Nanobody variants against Sporosarcina YhbY

The starting design was a nanobody (VHH) that sat along a helix of the ribosome assembly RNA-binding protein YhbY from Sporosarcina, using all three CDRs and part of its framework. Nothing was measured at the bench, and all structures and binding outcomes were computed.

Target sequence: MLTNKQKSFLRGESNRLQPLVHIGKSGLTESVITQIEEALEAKELIKVTILQNCDQDKNEIAAKLEEQVGIEVVQVIGKIIVLYKESVEKKRIELP

Starting binder sequence: QVQLQESGGGLVQPGGSLRLSCAASGFGPNDLSSSWVRQAPGEGREWVSSIGIHNDNTYYADSVKGRFTIARDNVKNTLYLLMDSLKSDDTAVYYCAKKVYDRRSRRPIEYWGQGTQVTVSS

Numbering is sequential along each chain and follows no antibody scheme. The binder's Ser33 (CDR1) hydrogen-bonded to target Glu67, with which Lys99 (CDR3) formed a salt bridge. In CDR2, Asn55, Asn57 and Tyr59 hydrogen-bonded to target Glu66, while Asn55 also touched target Met1 and Tyr59 covered target Ala62 and Ala63. In the framework, Trp47 lay against target Asp57, Asn59 and Glu60, and Asp62 and the Tyr60 backbone hydrogen-bonded to target Asn59.

Trial 1 made p.Lys99Asp in CDR3, replacing the lysine that leaned on target Glu67 and paired with its charge. The variant was predicted to bind far worse. It had no reliable placement on the target, probably because an attractive pair had become two repelling carboxylates.

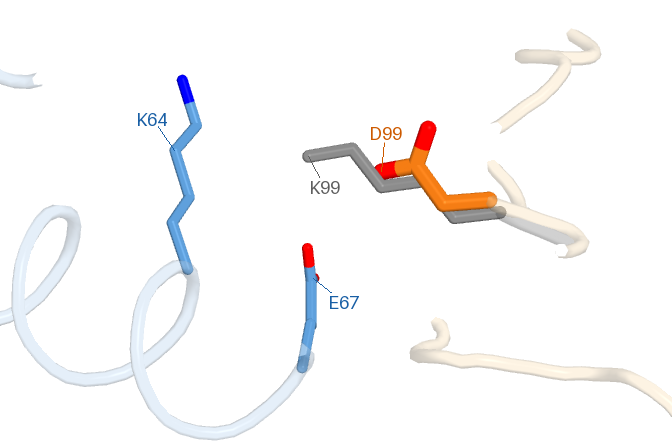
The p.Lys99Asp variant laid onto the earlier pose near target Lys64 and Glu67, with the old side chain gray, the new one orange and target residues blue. These views use one predicted model apiece and draw its polar contacts as dashes; some don't hold up in repeat predictions, and the text doesn't count them.

Trial 2 changed the same partner of target Glu67 with p.Lys99Arg. It came out ahead in the prediction and became the working design. Arg99 kept the Glu67 contacts and also lay against target Lys64, while binder Leu32 gained contact with Glu67. The broader guanidinium group may have added enough packing to outweigh the nearby positive charge of Lys64.

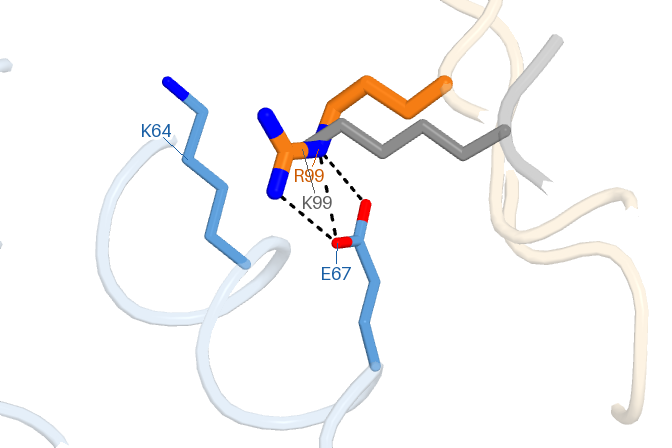
The p.Lys99Arg mutation beside target Lys64 and Glu67.

Trial 3, p.Tyr59Asn, replaced the CDR2 tyrosine that covered target Ala62 and Ala63 and hydrogen-bonded to Glu66. This was expected to be a much weaker binder, and its position was uncertain. Asparagine can form hydrogen bonds, but was probably too short to cover the alanines and reach the glutamate.

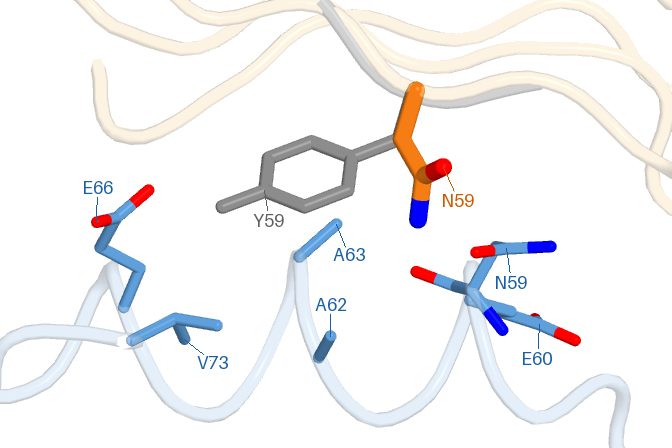
The p.Tyr59Asn variant on the earlier pose, with target Ala62, Ala63 and Glu66.

Trial 4 exchanged that tyrosine, with the same contacts, through p.Tyr59Val. The variant fell far behind in the prediction and found no dependable pose. Hydrophobicity alone seemed insufficient, since valine has neither the flat ring nor the hydroxyl.

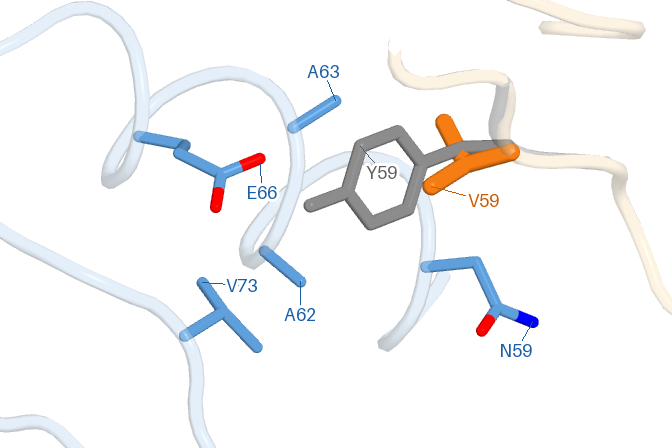
The p.Tyr59Val variant on the earlier pose, near target Ala62, Ala63 and Glu66.

Trial 5 made p.Tyr59Arg, again removing the ring from the target alanines and the hydroxyl from Glu66. Binding was predicted to be far worse, with no well-defined complex. Arginine could in principle pair with the glutamate, but its flexible chain apparently could not stand in for the ring.

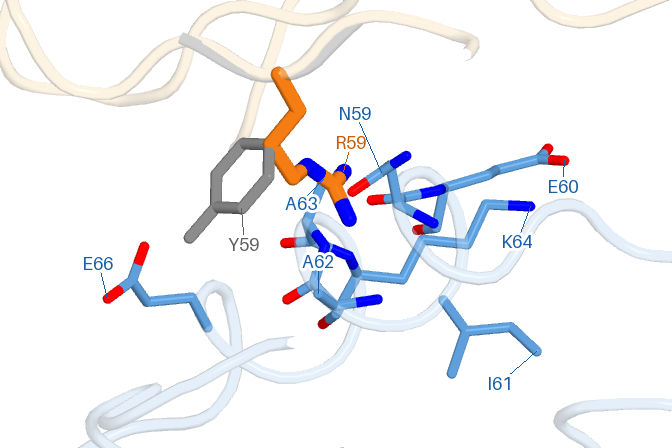
The p.Tyr59Arg variant on the earlier pose, among target Ala62, Ala63, Lys64 and Glu66.

Trial 6 introduced p.His54Arg in CDR2, where histidine had no consistent target contact. The variant was predicted to bind better and was carried forward, with Arg99, as the working design. Arg54 hydrogen-bonded to the backbone of target Glu66, suggesting that the longer side chain reached a carbonyl near the helix end that histidine could not.

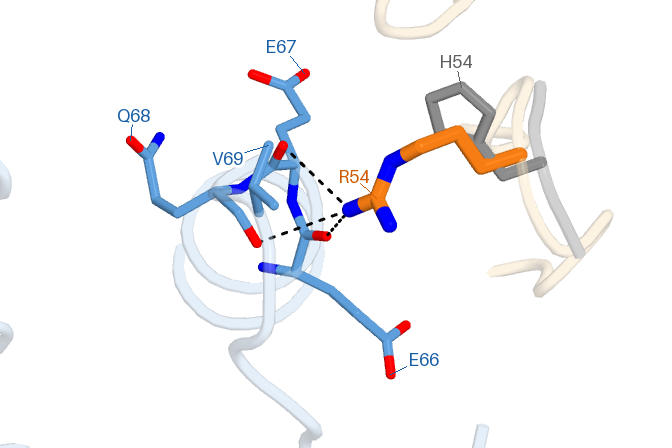
The p.His54Arg mutation with target Glu66, Glu67, Gln68 and Val69.

Trial 7, p.Ser50Arg, altered a CDR2 serine that only grazed target Ala63. It came out far behind in the prediction. No trustworthy pose emerged, perhaps because there was too little room for a long, charged residue so near the helix.

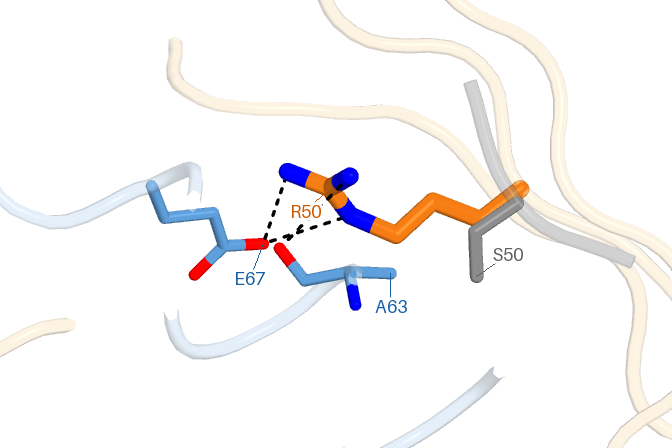
The p.Ser50Arg mutation with target Ala63 and Glu67.

Trial 8 repeated p.Tyr59Arg with Arg54 now present, the tyrosine still contacting target Ala62, Ala63 and Glu66. The variant was expected to be a far weaker binder. It adopted a different pose, in which Arg59 formed a salt bridge with target Glu67 and touched Val69. The new ion pair apparently did not make up for the original fit.

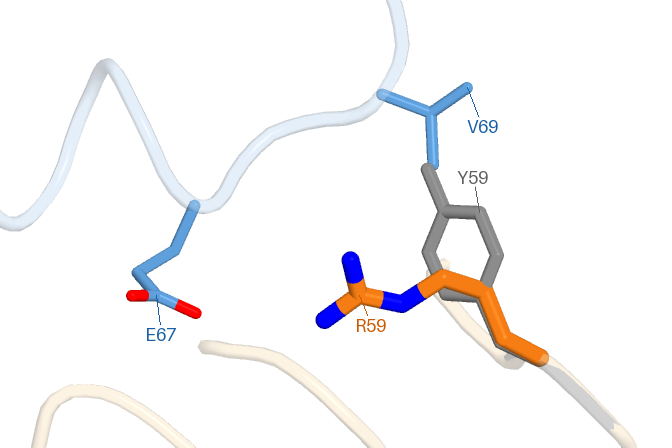
The p.Tyr59Arg mutation near target Glu67 and Val69, with the old binder laid onto the new pose.

Trial 9 made p.Pro108Ala in CDR3, where proline brushed target Glu30. Predicted binding was essentially unchanged, and proline was retained. Ala108 made no lasting contact, and binder Arg54 lost its hydrogen bond to the target Glu66 backbone. The proline seemed to contribute little.

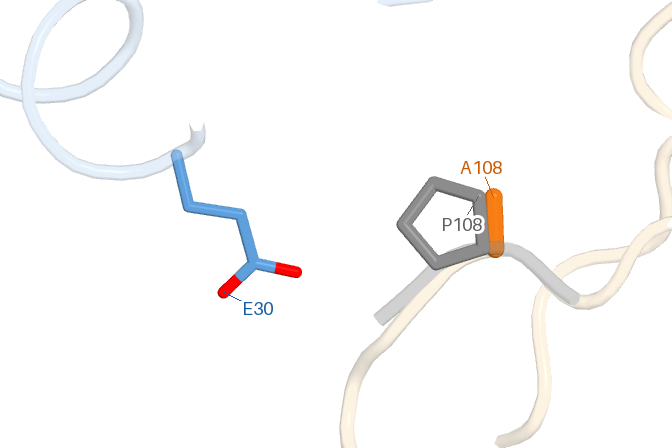
The p.Pro108Ala mutation beside target Glu30.

Trial 10, p.Leu32Asp, replaced the CDR1 leucine resting against target Glu67. The variant was predicted to bind much worse and could not be placed reliably. A likely cause was the exchange of a nonpolar contact for a negative charge beside the glutamate.

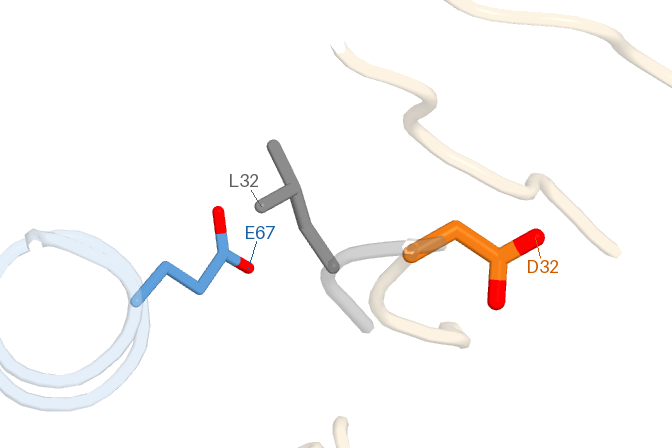
The p.Leu32Asp mutation beside target Glu67.

Trial 11 applied p.Pro108Arg to the proline in marginal contact with target Glu30. It came out about level in the prediction and was not kept. Arg108 formed a salt bridge with target Glu30 and a hydrogen bond to Gln68, while binder Arg54 lost its bond to the target Glu66 backbone. The new contacts may have been worth little at the rim of the interface, where water competes for polar groups.

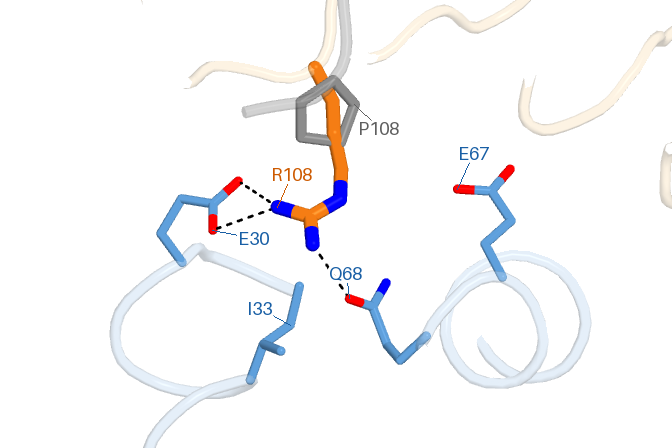
The p.Pro108Arg mutation with target Glu30, Ile33, Glu67 and Gln68.

Trial 12 made p.Ser33Tyr in CDR1, where serine touched and hydrogen-bonded to target Glu67. The prediction put the variant far behind, without a settled pose. Tyrosine carries its hydroxyl much farther out, and its ring probably crowded a site that suited serine.

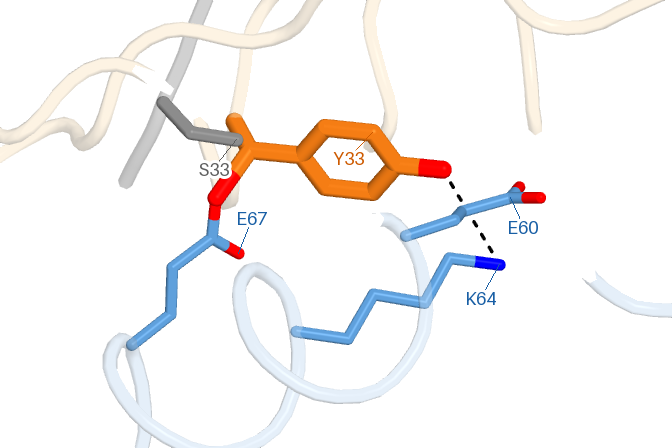
The p.Ser33Tyr mutation with target Glu60, Lys64 and Glu67.

Trial 13 introduced p.Gly52Val at a CDR2 glycine with no persistent target contact. This was expected to be a far stronger binder and became the working design, retaining Arg54 and Arg99. Val52 nestled against target Ala63 and Glu66, and binder Arg54 now also lay against Glu66. The branched side chain likely filled a gap over the helix, and may also have stiffened the loop.

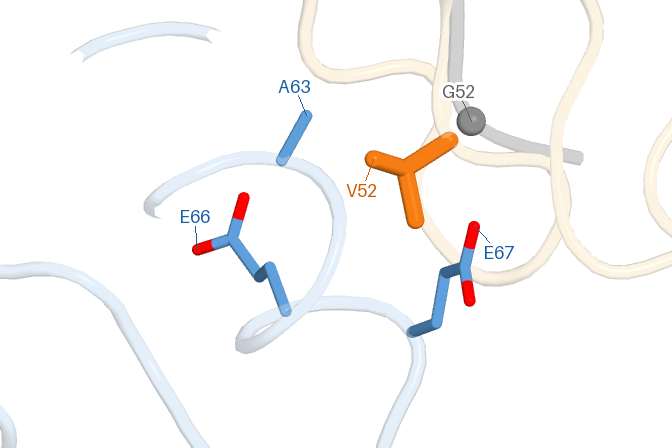
The p.Gly52Val mutation with target Ala63, Glu66 and Glu67.

Trial 14, p.Pro29Phe, changed a CDR1 proline that did not regularly meet the target. Predicted binding stayed about the same, and the mutation was dropped. Phenylalanine made no stable contact either, presumably because the position lay too far away.

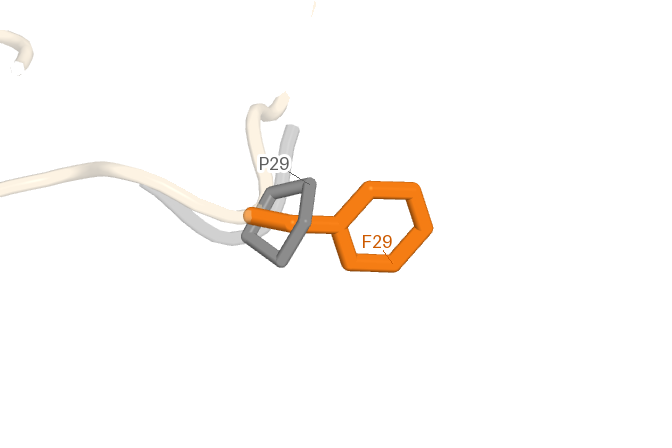
The p.Pro29Phe mutation, with no target residue close enough to draw.

Trial 15 made p.Arg103Tyr at a CDR3 arginine without a regular target partner. The variant was predicted to bind about as well, leaving the working design unchanged. Tyr103 also stayed clear of the target, which may explain why losing the charge mattered little.

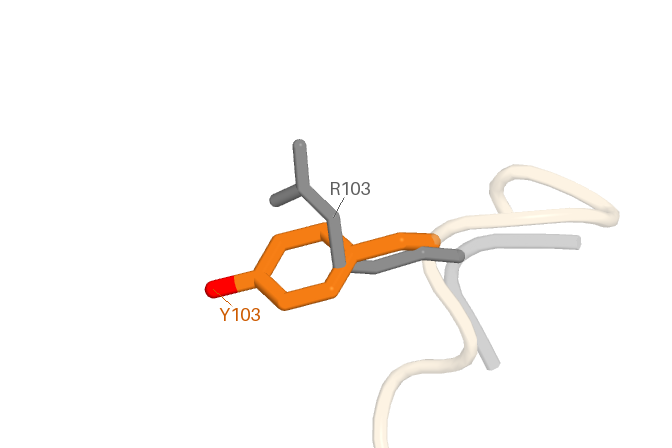
The p.Arg103Tyr mutation, with no target residue within drawing range.

Trial 16, p.Arg99Lys, restored the starting residue where arginine touched target Lys64 and formed a salt bridge with Glu67. It came out behind in the prediction, so Arg99 stayed. Lysine kept the Glu67 contacts but not the one with Lys64, supporting the inference that arginine offered useful surface as well as charge.

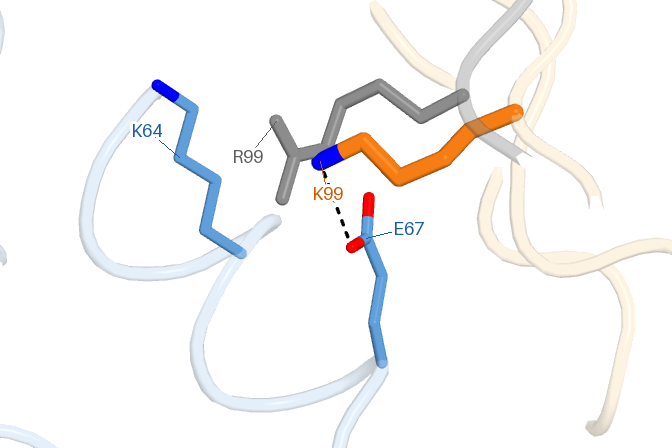
The p.Arg99Lys mutation beside target Lys64 and Glu67.

Trial 17 made p.Val52Ala, shortening the side chain that met target Ala63 and Glu66. The variant was predicted to bind far worse. Ala52 held no steady contact, binder Arg54 no longer lay against target Glu66, and binder Asp62 lost a salt bridge that the working design made with target Lys58. A lone methyl group was apparently too small to fill the space.

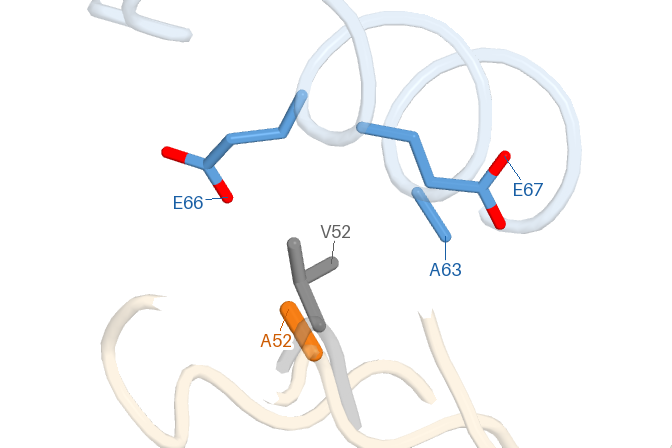
The p.Val52Ala mutation with target Ala63, Glu66 and Glu67.

The best design overall was p.Gly52Val + p.His54Arg + p.Lys99Arg. It was expected to be a far stronger binder than the start, and its interface was modelled with confidence. In that complex, Arg54 also hydrogen-bonded to the backbone of target Ile71 and formed a salt bridge with target Glu72.

Final binder sequence: QVQLQESGGGLVQPGGSLRLSCAASGFGPNDLSSSWVRQAPGEGREWVSSIVIRNDNTYYADSVKGRFTIARDNVKNTLYLLMDSLKSDDTAVYYCAKRVYDRRSRRPIEYWGQGTQVTVSS

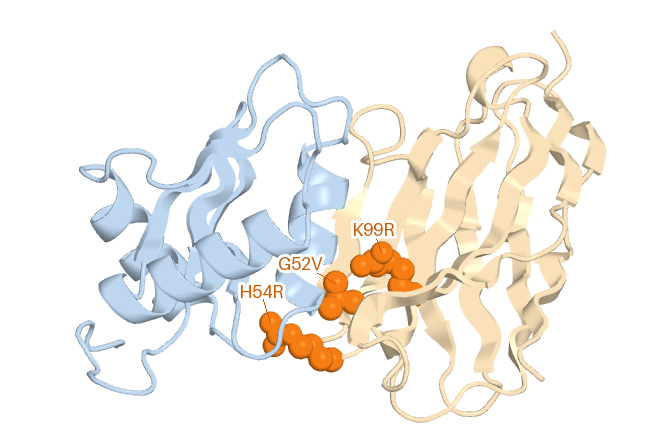
The whole final complex, with the target pale blue, the binder pale orange and the side chains that differ from the start as orange spheres.

Taken together, the predictions favored a binder that covers the target's small helix residues Ala62 and Ala63 and offers polar partners to Glu66 and Glu67. In CDR2, that meant tyrosine at 59 for its ring and hydroxyl, valine at 52 for compact nonpolar bulk, and arginine at 54 for reach. Around target Glu67, they favored arginine over lysine at binder position 99, with nonpolar Leu32 and small, polar Ser33. Binder Trp47, Asn57, Tyr60 and Asp62 also made contacts but were never varied.

The predictions disfavored acidic residues at binder positions 32 and 99, bulky replacements for Ser33 and Ser50, glycine or alanine at 52, and every substitute tried for Tyr59. Mutations at the outlying positions 29, 103 and 108 brought no predicted gain, even when one added a salt bridge.